Designing a minibinder against a cupin domain protein

The target was a cupin type-2 domain-containing protein from Alphaproteobacteria. Its site combined strands and loops with a short helical stretch, and offered acidic, polar and aromatic side chains.

Target sequence: MTKHSTGYVHHKAKNAIWEQGFREYFEYRDLELGNATNGGHYAQVIRAKKAFTGGTGHHAHNVPFHWTYILKGWIEFDFKGVGVTKLEAGDCQYMPEGCHHELMACSDDLEMIEMYSPGEIGDIKIPDWRK

Starting binder, 87 residues: MKITAEVIDRPGSEYFEPYKVVKIVIEFENEEIIIRAFPGMWDYDTDEPIAEAKTILQDKETGEVKARKTKKISLEEYDELLKLAEQ

The predicted pose of the binder on its target:
Amino acid sequence: MTKHSTGYVHHKAKNAIWEQGFREYFEYRDLELGNATNGGHYAQVIRAKKAFTGGTGHHAHNVPFHWTYILKGWIEFDFKGVGVTKLEAGDCQYMPEGCHHELMACSDDLEMIEMYSPGEIGDIKIPDWRK
Amino acid sequence: MKITAEVIDRPGSEYFEPYKVVKIVIEFENEEIIIRAFPGMWDYDTDEPIAEAKTILQDKETGEVKARKTKKISLEEYDELLKLAEQ
């Protein structure tokens, strides 16, 4: 992060730090927004290390703002009240707070930007809505 | 080495309870470590509620982030950090 007295930050791609996620198939690259905004907002790039299928569990997020943009590949979600949705490169989505969803599958070359506010995101465990 | 801590209150909504973020800064001569710990996570492998700690190491003069780590922590570990920060 190049820090200026104004609080302006330029995160350079050449300085990317990729971290293995809790899920074996994802790596995460922090975009320095959380630190820059003292936890007001968060942004990261998520990339796949491998394809997967078979779902990841039913949940909802506890943030009022959650947005993703697909840079490469594709990803599939199942949303309560919407159904299975496939997002491809160039697509984006807004996920409202408490939106029941499940990540179903992704391509092995998936890359996407995820942003949320406030900068701490949790999971609300929910019953299987498909029963 | 200088250690500071603060607690940041996050309001709840109709979907989740208010919670607290613990921010710890460990200052060295040229670098600092910033830790943000917060609850609200669920561990689907153990089927238990947990917390998360996000840590960065950065240069104090330039703000360059040199390393980062995100770690699952227990609610007990989070509670200890919160207790220390509130003292």

All structures and effects on binding came from computation, and none was measured. Each mutant was compared with its parent, the best design up to that point. Residues belong to the binder unless marked as the target's.

Scoring Trp42→Glu/Thr62→Asp/Lys69→Tyr suggested poorer binding. Glu42, on a strand, still lay against target Lys125 and added a hydrogen bond to its backbone, while positions 62 and 69 remained peripheral. Losing the broad indole ring may have outweighed the new bond.

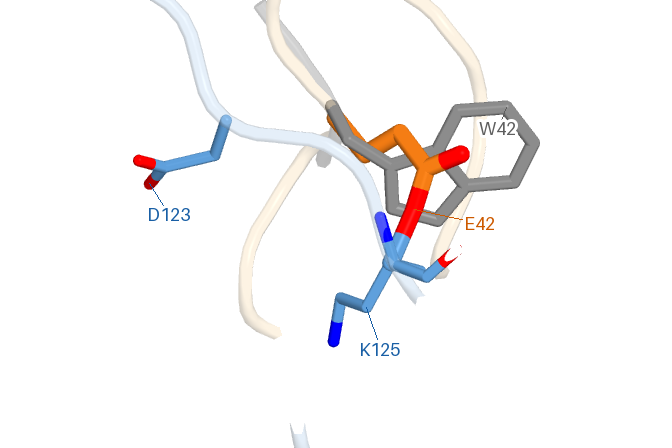
Trp42→Glu beside target Asp123 and Lys125, with the old side chain gray, the new one orange and target residues blue. Only one of the repeated predictions is pictured each time, with dashes for its possible hydrogen bonds; some don't hold up in repeat predictions, and the text doesn't count them.

Carrying Gly40→Ser/Lys72→Glu, the binder was predicted to attach less firmly. Loop residue Gly40 had formed a backbone hydrogen bond with target Asp123, which serine lost. Glu72 still rested on target Phe22, but brought negative charge to an already acidic site. Either could have hurt.

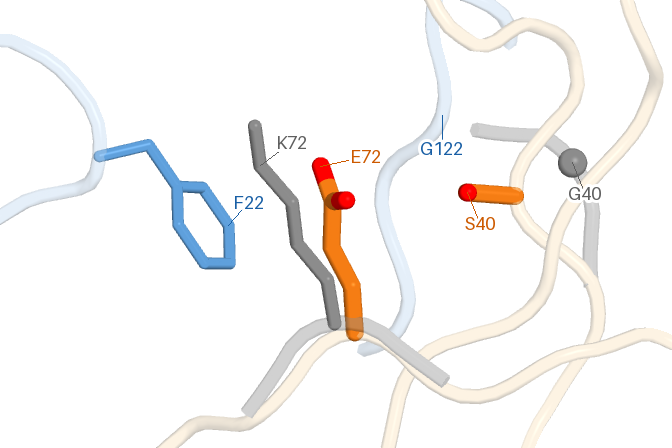
Gly40→Ser and Lys72→Glu with target Phe22 and Gly122.

Ser13→Tyr/Lys23→Tyr came out weaker than the parent in the prediction. In its loop, Tyr13 traded a hydrogen bond to target Glu97 for packing against that residue and target Pro64 and Pro118. Lys23 and Arg36 both lost their hydrogen bonds to target Asn38, which the added packing apparently could not offset.

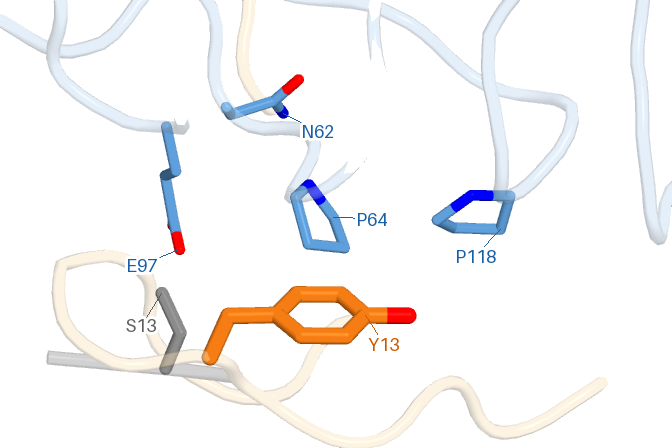
Ser13→Tyr with target Asn62, Pro64, Glu97 and Pro118.

Modelling Asp47→Gly/Val65→Phe suggested essentially unchanged binding. Glycine gave up the salt bridge to target Lys125, while Phe65 extended its loop's contact from target Glu32 to target Ile17 and Asp30. The effects may have cancelled, or both been small. The starting design remained the parent.

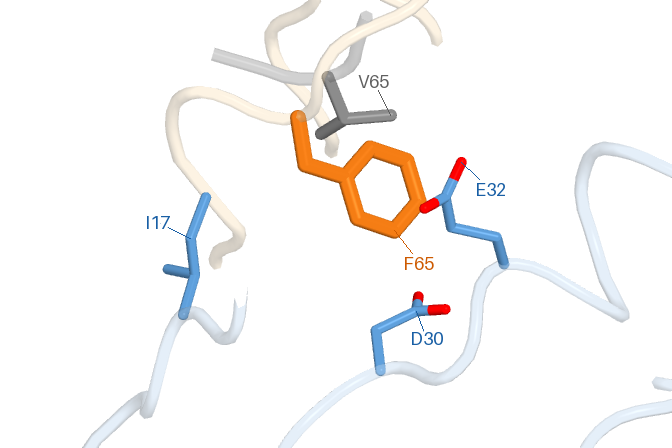
Val65→Phe with target Ile17, Asp30 and Glu32.

With Arg36→Leu, the binder was expected to attach far less firmly. From its strand, arginine had lain against target Asn38 and hydrogen-bonded to it. The mutant could not be placed reliably, so its contacts were unknown, but this lone mutation suggested that the long, charged hydrogen-bond donor mattered.

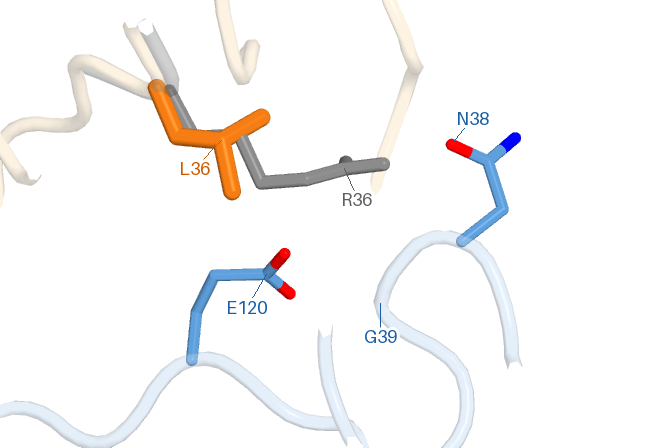
Arg36→Leu with target Asn38, Gly39 and Glu120.

Ile8→Ser/Arg36→Thr/Phe38→Arg was computed to be weaker than the parent, again without a trustworthy binding pose. Ile8 had only grazed target Asn38, whereas Phe38 had packed against target Glu120. Losing Arg36 could have sufficed, as threonine is polar but much shorter.

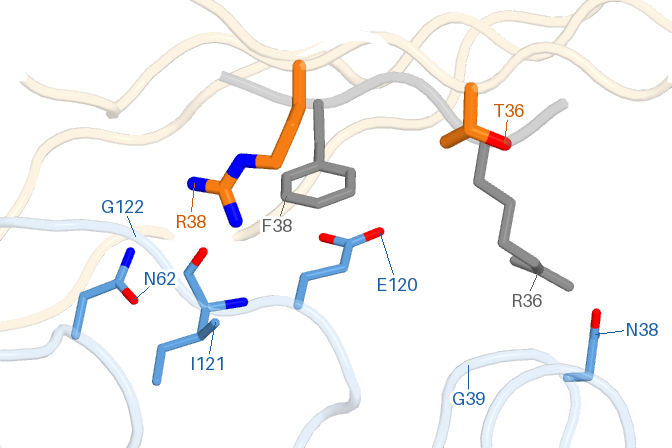
Phe38→Arg and Arg36→Thr with target Asn38, Gly39, Asn62 and Glu120.

Scoring Phe38→Asn/Asp47→Tyr/Lys54→Leu suggested much poorer binding. These strand residues had contacted target Glu120, Lys125 and Tyr42, respectively. The mutant's placement was too uncertain to explain the drop, though the earlier tolerance of Gly47 argued against the lost salt bridge as its sole cause.

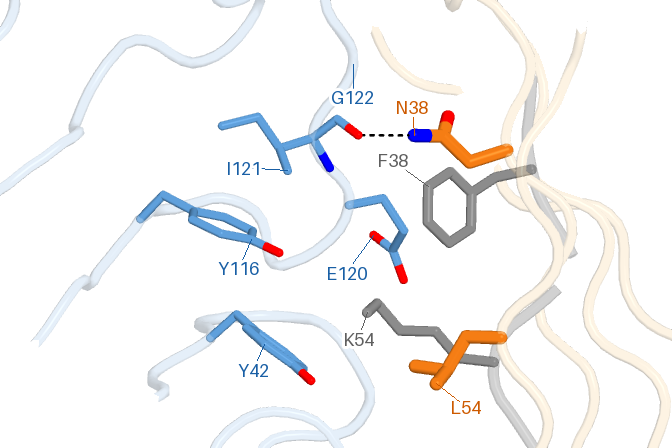
Phe38→Asn and Lys54→Leu with target Tyr42, Tyr116 and Glu120.

Carrying Phe38→His/Met41→Asn/Tyr44→Phe, the binder was predicted to attach more firmly. His38 kept a ring against target Glu120. Methionine and tyrosine had made only glancing contacts, but Asn41 met target Gly122 and hydrogen-bonded to the backbone of target Asp123, and loop residue Phe44 settled against target Gly57, His59, Asp123 and Lys125. Trp42 took over Gly40's backbone bond to target Asp123. The closer fit probably helped, and all three mutations passed into the new parent.

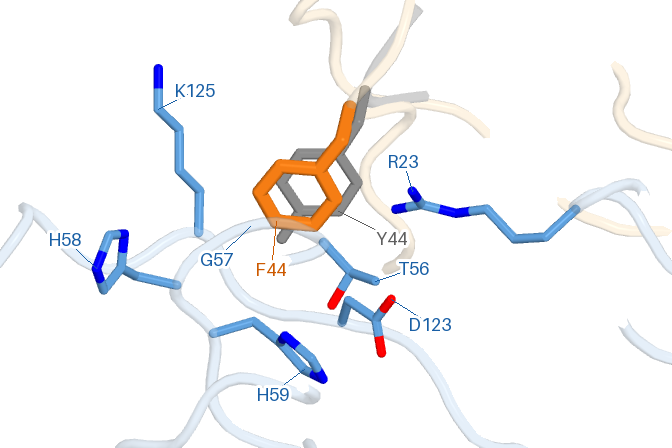
Tyr44→Phe with target Gly57, His59, Asp123 and Lys125.

Gly40→Leu/Lys54→Leu/Glu61→Asn was modelled as weaker than this parent. Gly40's backbone had come to hydrogen-bond with target Asn62, and leucine kept only packing there. Leu54 still met target Tyr42, while Asn61 lost a backbone bond to target Thr2. The loop at position 40 may have needed glycine's flexibility.

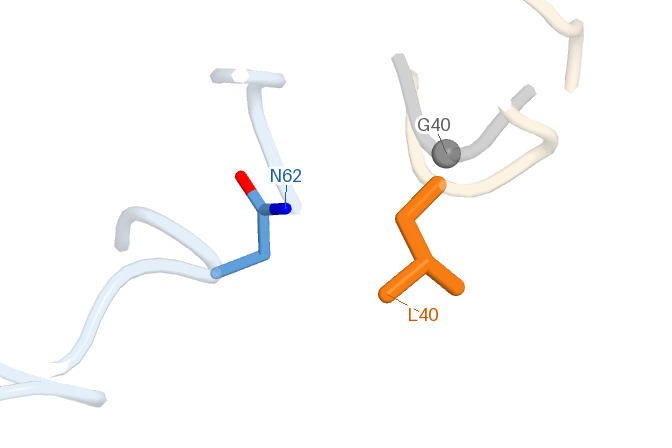
Gly40→Leu beside target Asn62.

Modelling Glu61→Tyr suggested no real change in binding, and it was not kept. This loop mutation also removed the bond to target Thr2, which therefore seemed dispensable.

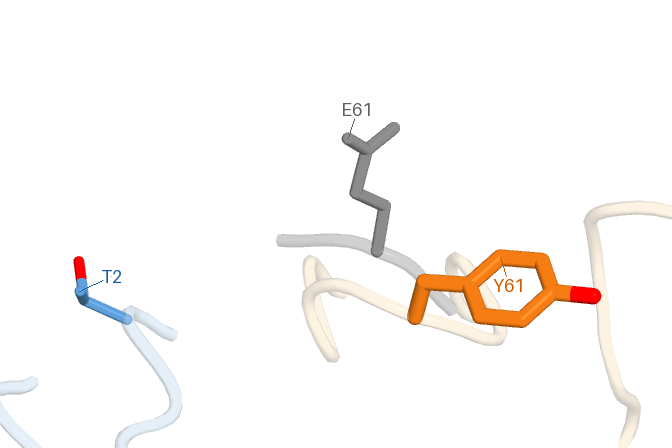
Glu61→Tyr beside target Thr2.

With Tyr19→Phe, the binder was expected to attach more firmly. Tyrosine, on a strand, had merely brushed target Asn62, Pro118 and Glu120. Phenylalanine packed against target Glu120, and Arg10 moved a hydrogen bond from the backbone of target Gly39 to that of target Glu120. Shedding a hydroxyl with no steady partner may have eased burial. This mutant became the parent.

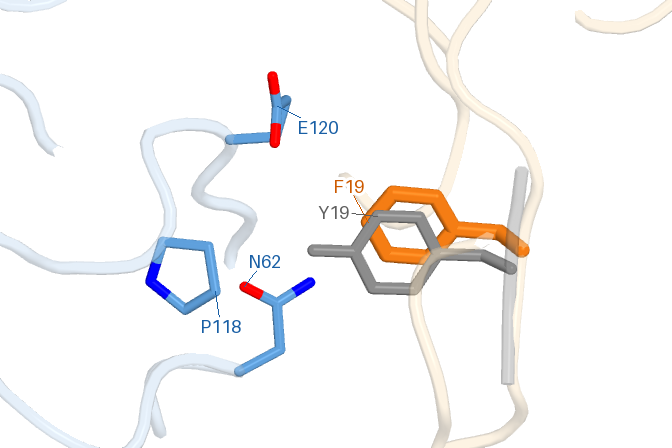
Tyr19→Phe with target Asn62, Pro118 and Glu120.

Glu32→Lys/Glu64→Leu was predicted to be stronger than the parent. Strand position 32 made no lasting contact either way, while loop position 64 went from skimming target Met1 to packing against target Asn15. That contact, or less negative charge near an acidic site, could explain the gain. Both mutations were carried forward.

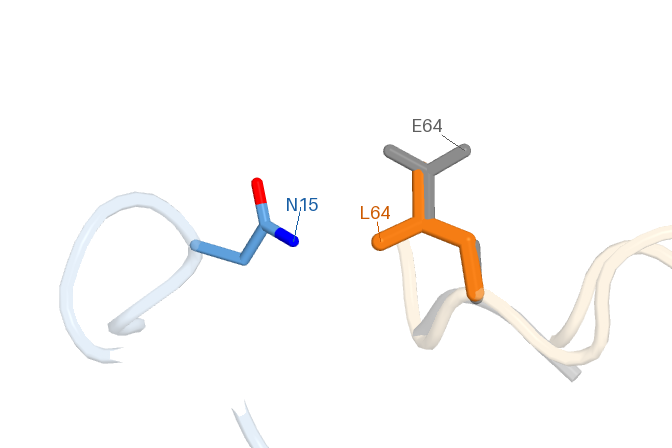
Glu64→Leu beside target Asn15.

Scoring Phe19→Leu suggested about the same binding, so phenylalanine stayed. Leucine lost the packing against target Glu120 and only grazed target Asn62. The earlier gain thus probably owed more to removing the hydroxyl than to ring packing.

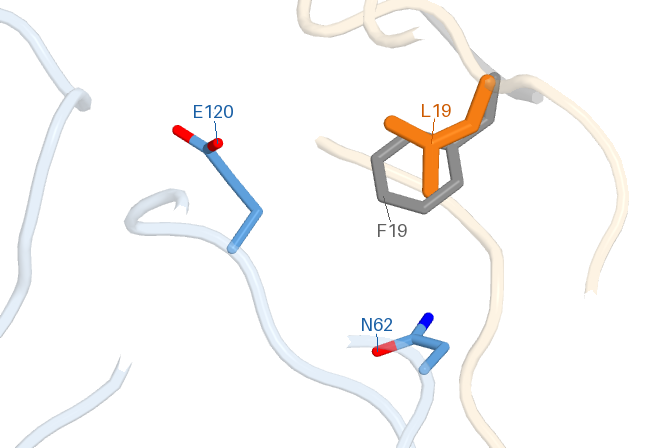
Phe19→Leu with target Asn62 and Glu120.

Carrying Gly40→Ala/Val65→Ala/Lys69→Ile, the binder was predicted to attach less firmly. Ala40 kept the backbone bond to target Asn62 and position 69 stayed marginal, but Ala65 hardly reached target Glu32. Phe19, Ile56 and Leu64 also lost their packing, suggesting a wider loosening.

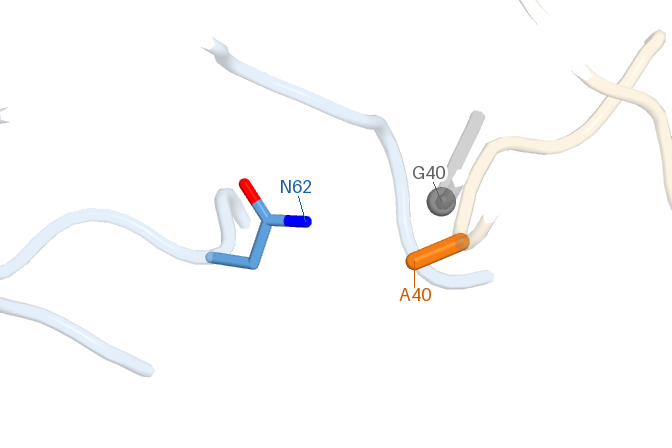
Gly40→Ala beside target Asn62.

Lys66→Val/Arg68→Lys/Lys72→Leu, all on one strand, was computed to be about equivalent to the parent and was not adopted. Lys68 retained arginine's salt bridge to target Glu19 and hydrogen bond to target Tyr42, and gained a salt bridge to target Asp30 while losing packing on target Ile17. Val66 remained peripheral and Leu72 still covered target Phe22, so the essential chemistry seemed preserved.

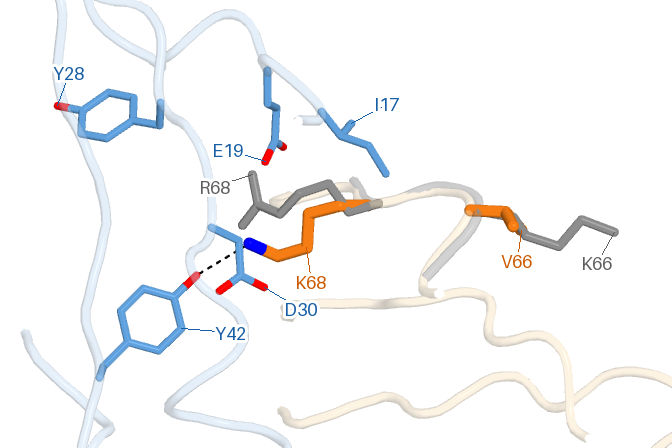
Arg68→Lys and Lys66→Val with target Ile17, Glu19, Asp30 and Tyr42.

Modelling Arg10→Leu/Ile56→His/Gln58→Tyr suggested much poorer binding. Among these strand residues, Leu10 still touched target Pro118 but could not replace arginine's hydrogen bonds to the backbones of target Asn62 and Glu120. His56 left target Asn35 to bond with target Asp30, and Tyr58 reduced a hydrogen bond with target Asn35 to packing. The lost polar contacts were plausible causes, though none was isolated.

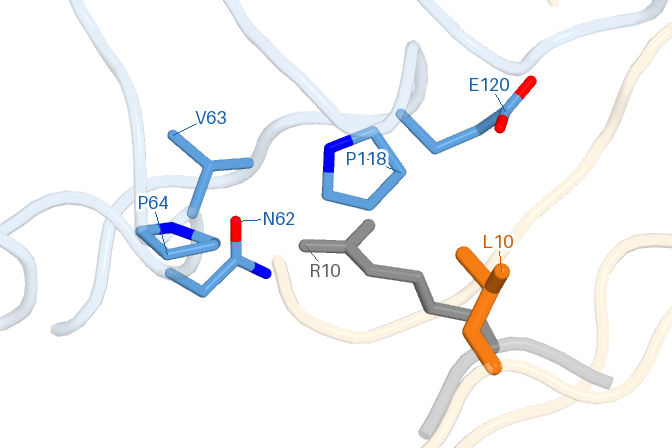
Arg10→Leu with target Asn62, Pro118 and Glu120.

With Phe16→Leu/His38→Ser/Trp42→Tyr, the binder was expected to attach less firmly. Loop residue Phe16 had packed against target Asn62, Glu97 and Ile124, which leucine largely failed to reach. Ser38 still met target Glu120, and Tyr42 kept target Lys125 but lost both packing and backbone bonding with target Asp123. Smaller side chains probably filled this region less well.

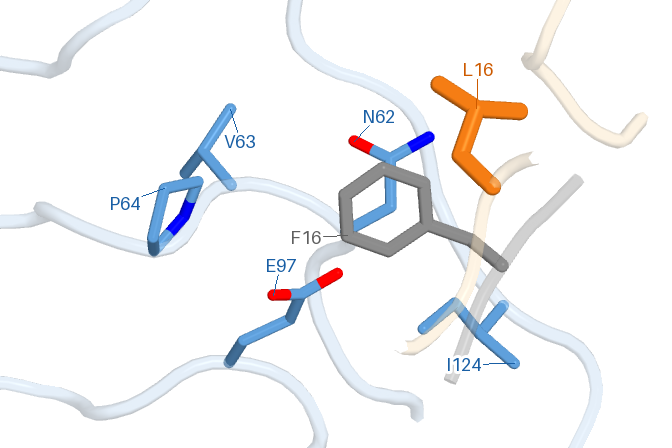
Phe16→Leu with target Asn62, Glu97 and Ile124.

The best design overall carried Tyr19→Phe/Glu32→Lys/Phe38→His/Met41→Asn/Tyr44→Phe/Glu64→Leu. It was predicted to bind far better than the starting design, with a confidently modelled interface.

Final sequence: MKITAEVIDRPGSEYFEPFKVVKIVIEFENEKIIIRAHPGNWDFDTDEPIAEAKTILQDKETGLVKARKTKKISLEEYDELLKLAEQ

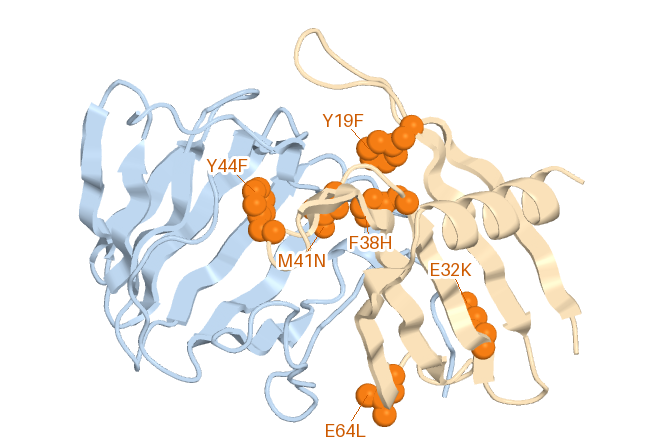
The final complex, with the target pale blue, the binder pale orange and side chains that differ from the start as orange spheres.

The predictions favored long hydrogen-bond donors facing the target's polar groups, most clearly Arg36 at target Asn38, and probably Lys23 beside it and Arg10 at the backbones of target Asn62 and Glu120. Along target residues 120 to 125 they favored His38, Asn41, Trp42 and Phe44 together, combining ring packing with backbone hydrogen bonds. Position 19 suited a nonpolar side chain, either phenylalanine or leucine. Position 68 accepted either arginine or lysine near target Glu19 and Asp30, and Leu64 at target Asn15 was favored in company with Lys32.

The clearest thing to avoid was replacing Arg36 with a shorter side chain. Predicted binding also fell in mutants that replaced Gly40, shrank Phe16, Trp42 or Val65, or disturbed Ile56 and Gln58 at target Asn35, although each of those changes was tested only alongside others.